Scientist: This nanobody covers a mostly helical surface of the regulatory protein RecX from Eubacteriales, where hydrophobic side chains lie among charged and polar ones.

The target sequence is: MASSRSKELYRVLKAKGYPDDFCRELAYRQLNTDYTATRMLGYLYRISELRIEDVVDEMLAIQSDRNAIIQKKELEQAQAAINRMYREGLGSER

The starting nanobody is: EVQLVESGGGLVQAGGSLRLFCAASGFTLSDYSVAWLRQAPGKRREWVAYIFISGYTHYADSVRDRFTISRDNAKNTVSLQMNSLKPEDTAIYFCAAFGNYYDESYGETQFSMHWGQGTQVTVSS

In silico complex, binder last:
């Protein structure tokens, strides 16, 4: 499922002259969330001359950042569940 | 267990050829984009060649027309054919597989990147 930002990313990559298969792979397979597409769009707007290798390096950095965000949220949710368990178990005596 | 393992490295004279292999176990390599990278002593790791899930290939300018990346889905491998080798091709060569997968433990799609340990290629004058 492609996000609206991924469709914009595809068009921007095409306008920069990258091969169509690369544009589709990046926009519709690799960076297919609003977060990842938005991050790449910001990068592409700042930099005028980029090799495919440079774009792939940035893609990997963006994806690593997204993974870290997901993992942090899961840890925070687990901590909150643990805290609720203690609060509820301690509050029902007597 | 998930692994990528490179093989095929060695010592070769300038003008020679080598074929590197990247074999996956524990996951299906055809579901991932695969790249070869290399790192020479004292230098940053650099991309050499990509093969996307679609089959699209891209090569760094320094190896274009000399190196060929290809998939063998039946063997769950990707290979790099290196022809007309030069001393400047001397490096440790790594394969990497990257792409999105659905992680049932997290309940959402996550990005995955798997690296091999590398294989040494040395090209003598």
């Amino acid at each position: 499922m492609a996000s609206s930002r991924s469709k914009e990313l595809y068009r921007v990559l095409k306008a920069k002259g990258y091969p169509d298969d690369f544009c589709r792979e990046l926009a519709y397979r690799q960076l297919n969330t609003d977060y990842t597409a938005t991050r790449m769009l910001g990068y592409l707007y700042r930099i005028s001359e980029l090799r495919i290798e440079d774009v792939v390096d940035e893609m990997l950095a963006i994806q690593s950042d997204r993974n870290a965000i997901i993992q942090k949220k899961e840890l925070e949710q687990a901590q909150a569940a643990i805290n609720r368990m203690y609060r509820e178990g301690l509050g029902s005596e007597r | 267990e998930v692994q990528l393992v490179e093989s095929g490295g060695g010592l070769v004279q300038a003008g020679g050829s080598l074929r590197l292999f990247c074999a996956a176990s524990g996951f299906t390599l055809s579901d991932y984009s695969v790249a070869w990278l290399r790192q020479a002593p004292g230098k940053r790791r650099e991309w050499v060649a990509y093969i996307f899930i679609s089959g699209y290939t891209h090569y760094a300018d320094s190896v274009r027309d000399r190196f060929t990346i290809s998939r063998d889905n039946a063997k769950n491998t990707v290979s790099l054919q290196m022809n007309s080798l030069k001393p400047e091709d001397t490096a440790i060569y790594f394969c990497a597989a990257f792409g999105n997968y659905y992680d049932e433990s997290y309940g959402e799609t996550q990005f995955s990147m798997h690296w091999g340990q590398g294989t040494q290629v040395t090209v003598s004058s």

Colleague: Every structure and binding outcome here is a computational prediction, not an assay result. Numbering runs sequentially along each chain, without an antibody scheme. Each design modifies the best one so far, called the parent.

Scientist: Take F98->Y/E108->R in CDR3. F98 rests against target Q30, M59 and L60, while E108 grazes target R66 and I70. What is the impact on binding strength?

Colleague: Predicted strength drops sharply, and no reliable pose emerges. Tyrosine's hydroxyl may be awkward to bury in that largely hydrophobic patch, though either replacement could be responsible.

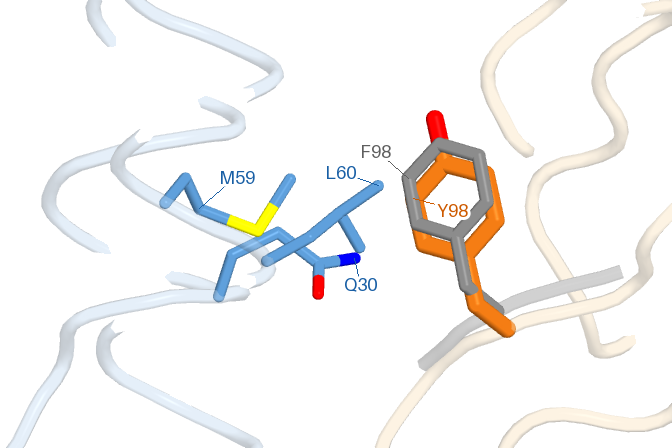
F98->Y is shown with target Q30, M59 and L60, the old side chain in gray, the new in orange and target residues in blue. In every panel, a dashed line is a polar contact in that particular model; the text goes by what most predictions agree on, which may be fewer bonds.

Scientist: In CDR2, F52 lies against target F22 and E25. Any binding benefit from F52->T/E108->H, which also alters that light CDR3 contact?

Colleague: None. The pair is a large predicted liability, leaving the binder's placement uncertain. Threonine is probably too small to replace the ring against target F22, but its effect isn't isolated.

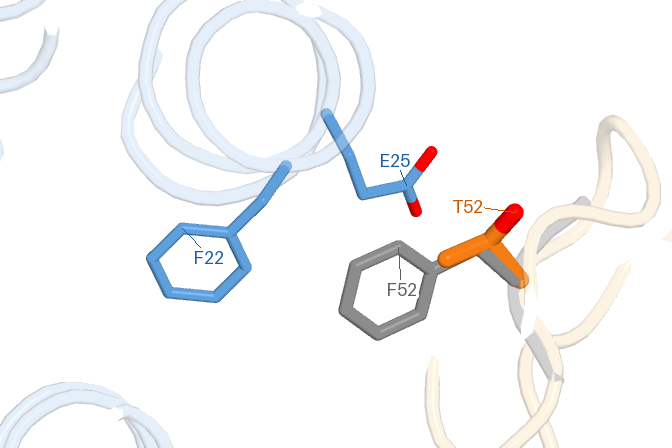
F52->T is overlaid on the parent's pose beside target F22 and E25.

Scientist: Y50 in CDR2 covers target V56. Would the Y50->R design outcompete the parent?

Colleague: No, it is expected to lose by a wide margin, and it has no dependable pose. This replacement stands alone, suggesting that a flexible, charged side chain is a poor substitute for a ring over valine.

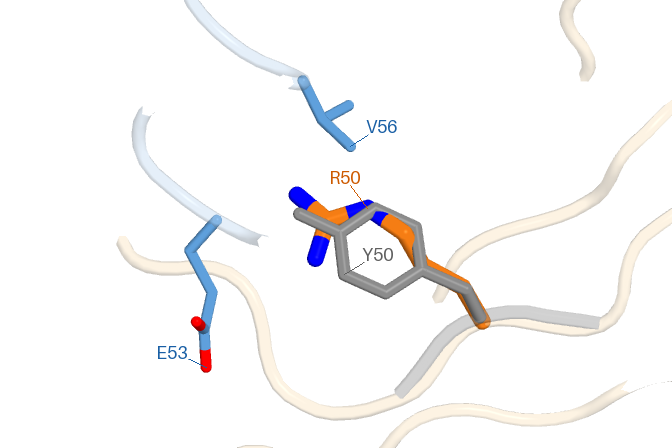
Y50->R is overlaid on the parent's pose near target E53 and V56.

Scientist: Also in CDR2, I53 leans on target R29, and Y56 on target P19, D21 and F22. How does I53->D/Y56->P compare with the parent?

Colleague: It is predicted to underperform badly, with no trustworthy contacts to inspect. Aspartate could in principle pair with arginine, but proline removes a broad ring and constrains the backbone, which may outweigh any attraction.

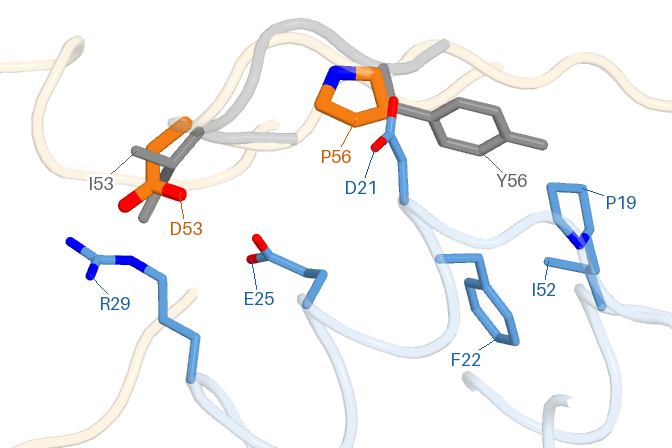
I53->D/Y56->P is overlaid on the parent's pose near target P19, D21, F22 and R29.

Scientist: In CDR3, the backbones of T109 and F111 hydrogen-bond to target R66 and N67 respectively, and F111's ring meets target L60 and Q63. What happens with T109->D/F111->T?

Colleague: Modelled binding gets much weaker, and the pose is unresolved. Backbone bonds need no particular side chain, so losing the ring is a plausible cause, although the added charge could contribute.

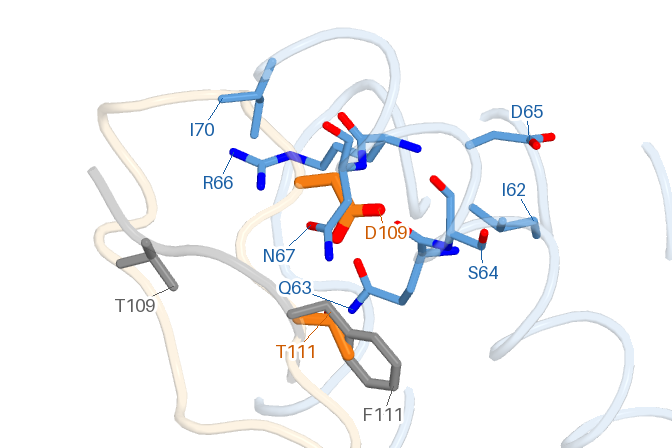
T109->D/F111->T is overlaid on the parent's pose near target Q63, R66 and N67.

Scientist: Y59 in CDR2 only brushes target E53, as G99 in CDR3 does target Q30. Does Y59->K/G99->Y favour binding or disfavour it?

Colleague: It strongly disfavours it in the prediction, with no settled placement. Such faint contacts don't explain that. Perhaps the loop needs a small residue at 99, or Y59 supports the nanobody's own structure.

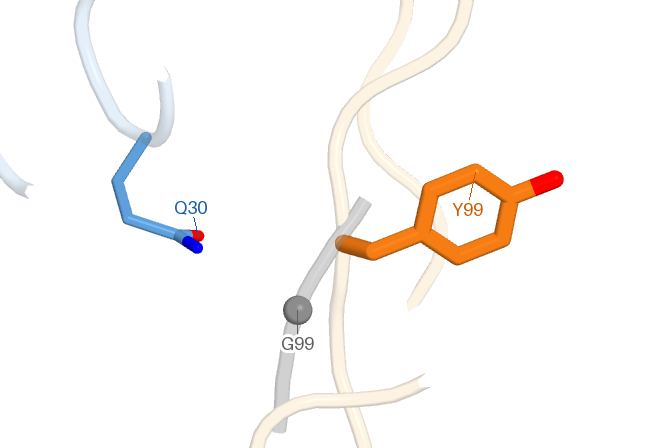
G99->Y is shown beside target Q30.

Scientist: S54 in CDR2 skims target D21 and E25, and F111 sits on target L60 and Q63. How does S54->A/F111->Y affect binding strength?

Colleague: Computed strength decreases, so the starting design remains the parent. Without a reliable pose, I can only suggest that a hydroxyl is unwelcome at 111, or missed at 54 beside the target's acids.

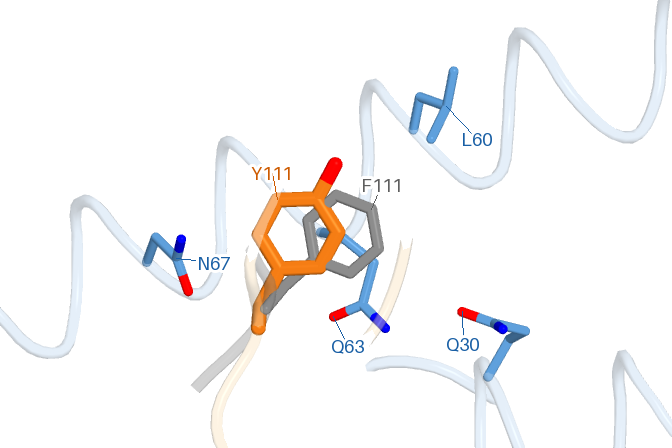
F111->Y is overlaid on the parent's pose among target Q30, L60, Q63 and N67.

Scientist: Y106 in CDR3 lies along target I70, Q71 and E74, while E108 hardly reaches target R66 and I70. Any benefit from Y106->R/E108->R?

Colleague: Yes, a predicted benefit, and this becomes the parent. Both arginines form salt bridges with target E74, so complementary charge probably helps, though I can't divide the credit. With R108 acceptable here, F98->Y looks the likelier problem in the first design.

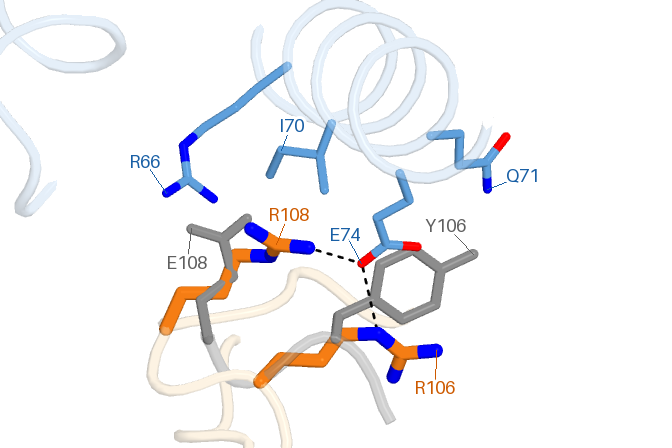
Y106->R/E108->R is shown with target R66, I70, Q71 and E74.

Scientist: Y50 covers target V56, and F98 meets target Q30, M59 and L60. Would Y50->D/F98->V outcompete this new parent?

Colleague: No, it is predicted to lose heavily and can't be placed with confidence. Removing both rings probably strips cover from the target's hydrophobic patch, and aspartate may also be repelled by target E53.

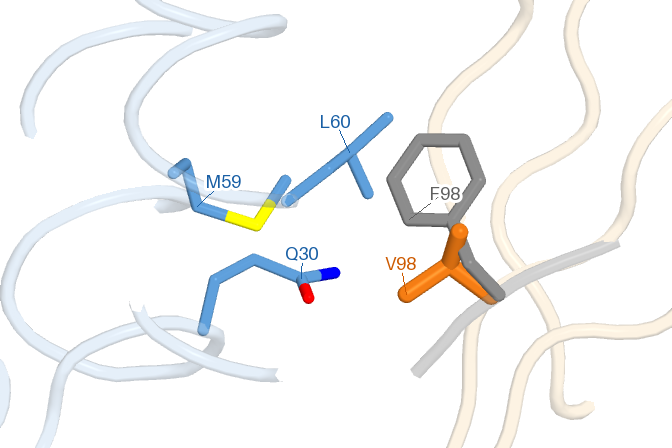
F98->V is overlaid on the parent's pose beside target Q30, M59 and L60.

Scientist: In CDR3, R108 pairs with target E74 and M113 rests on target L60. Evaluate R108->E/M113->A against the parent.

Colleague: It is expected to underperform. E108 loses the salt bridge and merely grazes target I70, while A113 makes no lasting contact. Both the reversed charge and the lost hydrophobic reach could matter, and R108 and M113 stay.

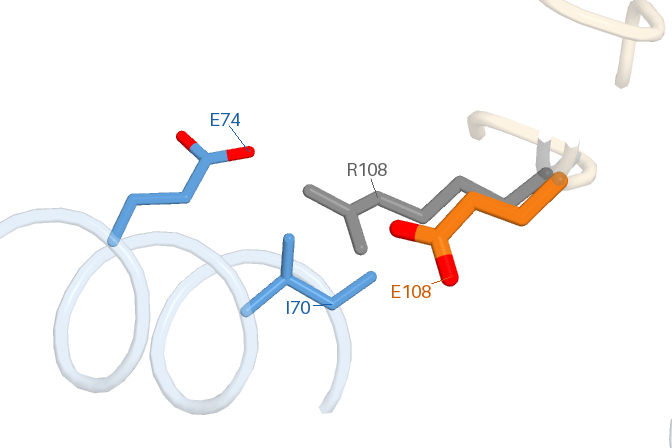
R108->E is shown with target I70 and E74.

Scientist: S33 in CDR1 hydrogen-bonds to target E25 and Q30. What happens if we go with S33->A?

Colleague: Predicted binding improves, and A33 is carried forward. Alanine scarcely touches those residues, but I53 gains packing and a backbone hydrogen bond with target E25, and F52 reaches target V56. Meanwhile F98 loses contact with target Q30, and N100 its hydrogen bond to target Q63. Removing the hydroxyl may let CDR2 settle more favourably. A hydrogen bond doesn't always repay the cost of taking its partners out of water.

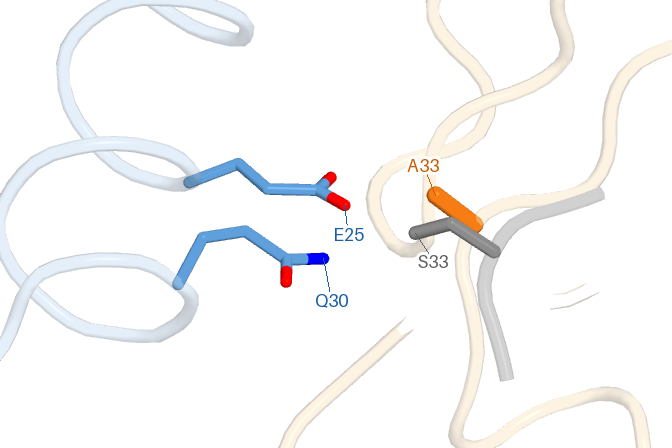
S33->A is shown with target E25 and Q30.

Scientist: I53 now engages target E25 and R29, and F98 lies against target V56, M59 and L60. Is I53->R/F98->S favourable or unfavourable?

Colleague: Very unfavourable in the prediction, with no credible pose. Serine probably leaves the hydrophobic patch uncovered, while arginine brings like charge near target R29. Either might suffice.

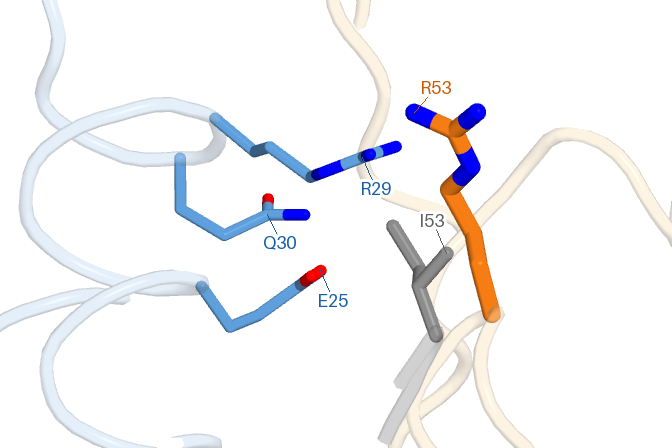
I53->R is shown with target E25, R29 and Q30.

Scientist: A33 sits at the edge of target E25 and Q30, and Y50 presses on target E53 and V56. What is the impact of A33->L/Y50->F?

Colleague: Computed binding strength increases, and both replacements enter the parent. Their own contacts stay much the same, so they don't explain the gain. Elsewhere M113 picks up target Q63 and S64, while binder F52, Y56 and F98 lose touch with target V56, I52 and M59 respectively. Position 50 seems able to spare its hydroxyl while keeping the ring.

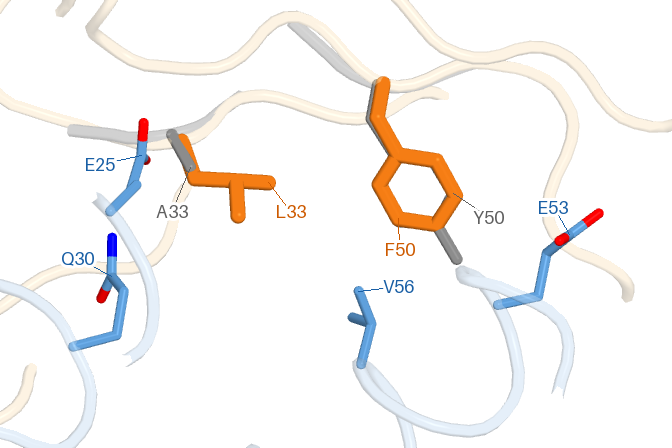
A33->L/Y50->F is shown with target E25, Q30, E53 and V56.

Scientist: L33 lightly touches target E25 and Q30, and G99 just reaches target Q30. Any benefit from L33->A/G99->T?

Colleague: No predicted benefit and no real harm, so the parent stays. A33 remains peripheral and T99 hydrogen-bonds to target R29. Binder W47, F52 and Y56 gain packing, but F111 loses its backbone bond to target N67, and M113 leaves target Q63 and S64. These shifts may cancel out. Glycine is apparently not essential at 99.

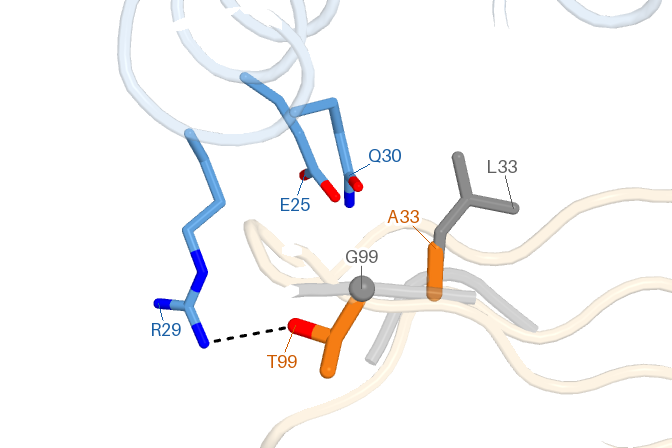
L33->A/G99->T is shown with target E25, R29 and Q30.

Scientist: F52 still meets target F22 and E25, and F111 target L60, Q63 and N67. Would F52->I/F111->Q outcompete the parent?

Colleague: No, it is expected to fall far behind, with its placement in doubt. Isoleucine is hydrophobic but lacks a flat face, and glutamine is polar. That fits a preference for phenylalanine at both sites, though neither is ever replaced alone.

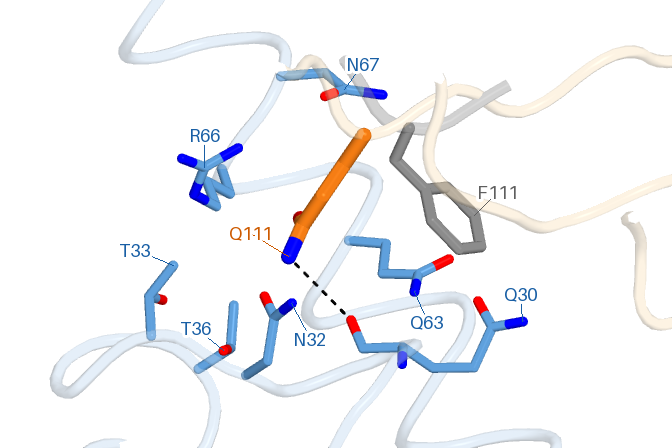
F111->Q is shown with target residues including Q30, Q63, R66 and N67.

Scientist: In CDR2, F50 rests on target E53 and V56, and S54 on target D21. How does F50->E/S54->Q measure up against the parent?

Colleague: It is predicted to underperform severely and has no convincing pose. Glutamate probably sacrifices cover over target V56 while facing the like charge of target E53. The bulkier glutamine may add crowding.

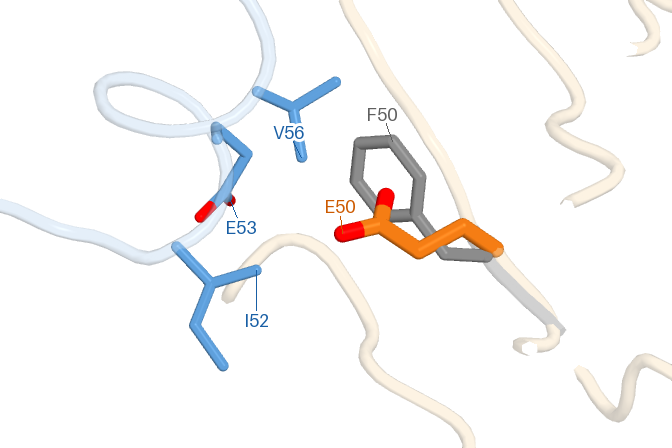
F50->E is overlaid on the parent's pose near target I52, E53 and V56.

Scientist: Which design ranks highest overall?

Colleague: The one carrying S33->L/Y50->F/Y106->R/E108->R relative to the start. It is predicted to bind far better than the starting design, with a confidently modelled interface.

Its sequence is: EVQLVESGGGLVQAGGSLRLFCAASGFTLSDYLVAWLRQAPGKRREWVAFIFISGYTHYADSVRDRFTISRDNAKNTVSLQMNSLKPEDTAIYFCAAFGNYYDESRGRTQFSMHWGQGTQVTVSS

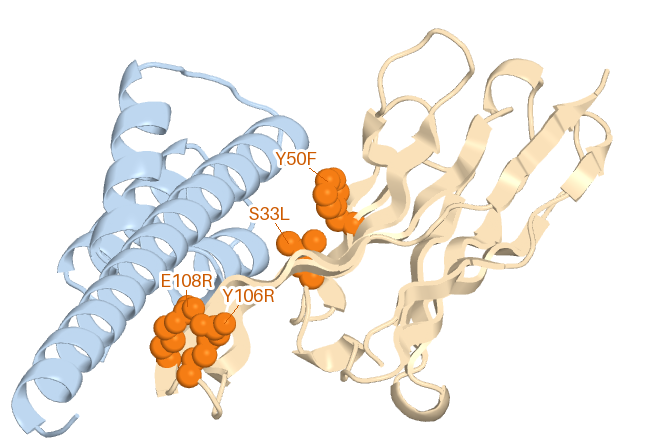
The whole final complex shows the target in pale blue and the binder in pale orange, with side chains that differ from the start as orange spheres.

Scientist: So what does this target want from a binder?

Colleague: The predictions favour aromatic rings over its hydrophobic spots: binder F50 on target V56, F52 on target F22, and F98 and F111 on target L60. They also favour arginines at binder 106 and 108, facing target E74. At binder 33, alanine is preferred to serine, and leucine also fits.

Around these, I53 lies against target E25 and R29, Y56 against target P19 and D21, and M113 against target Q63 and S64. Binder W47, H58 and N100 supply hydrogen bonds, though no replacement tests them.

The predictions argue against charge at binder 50, small or polar substitutes for the core rings, and possibly bulk at 99 or proline at 56. The warning at 50 is the firmest, because the others rest on paired replacements.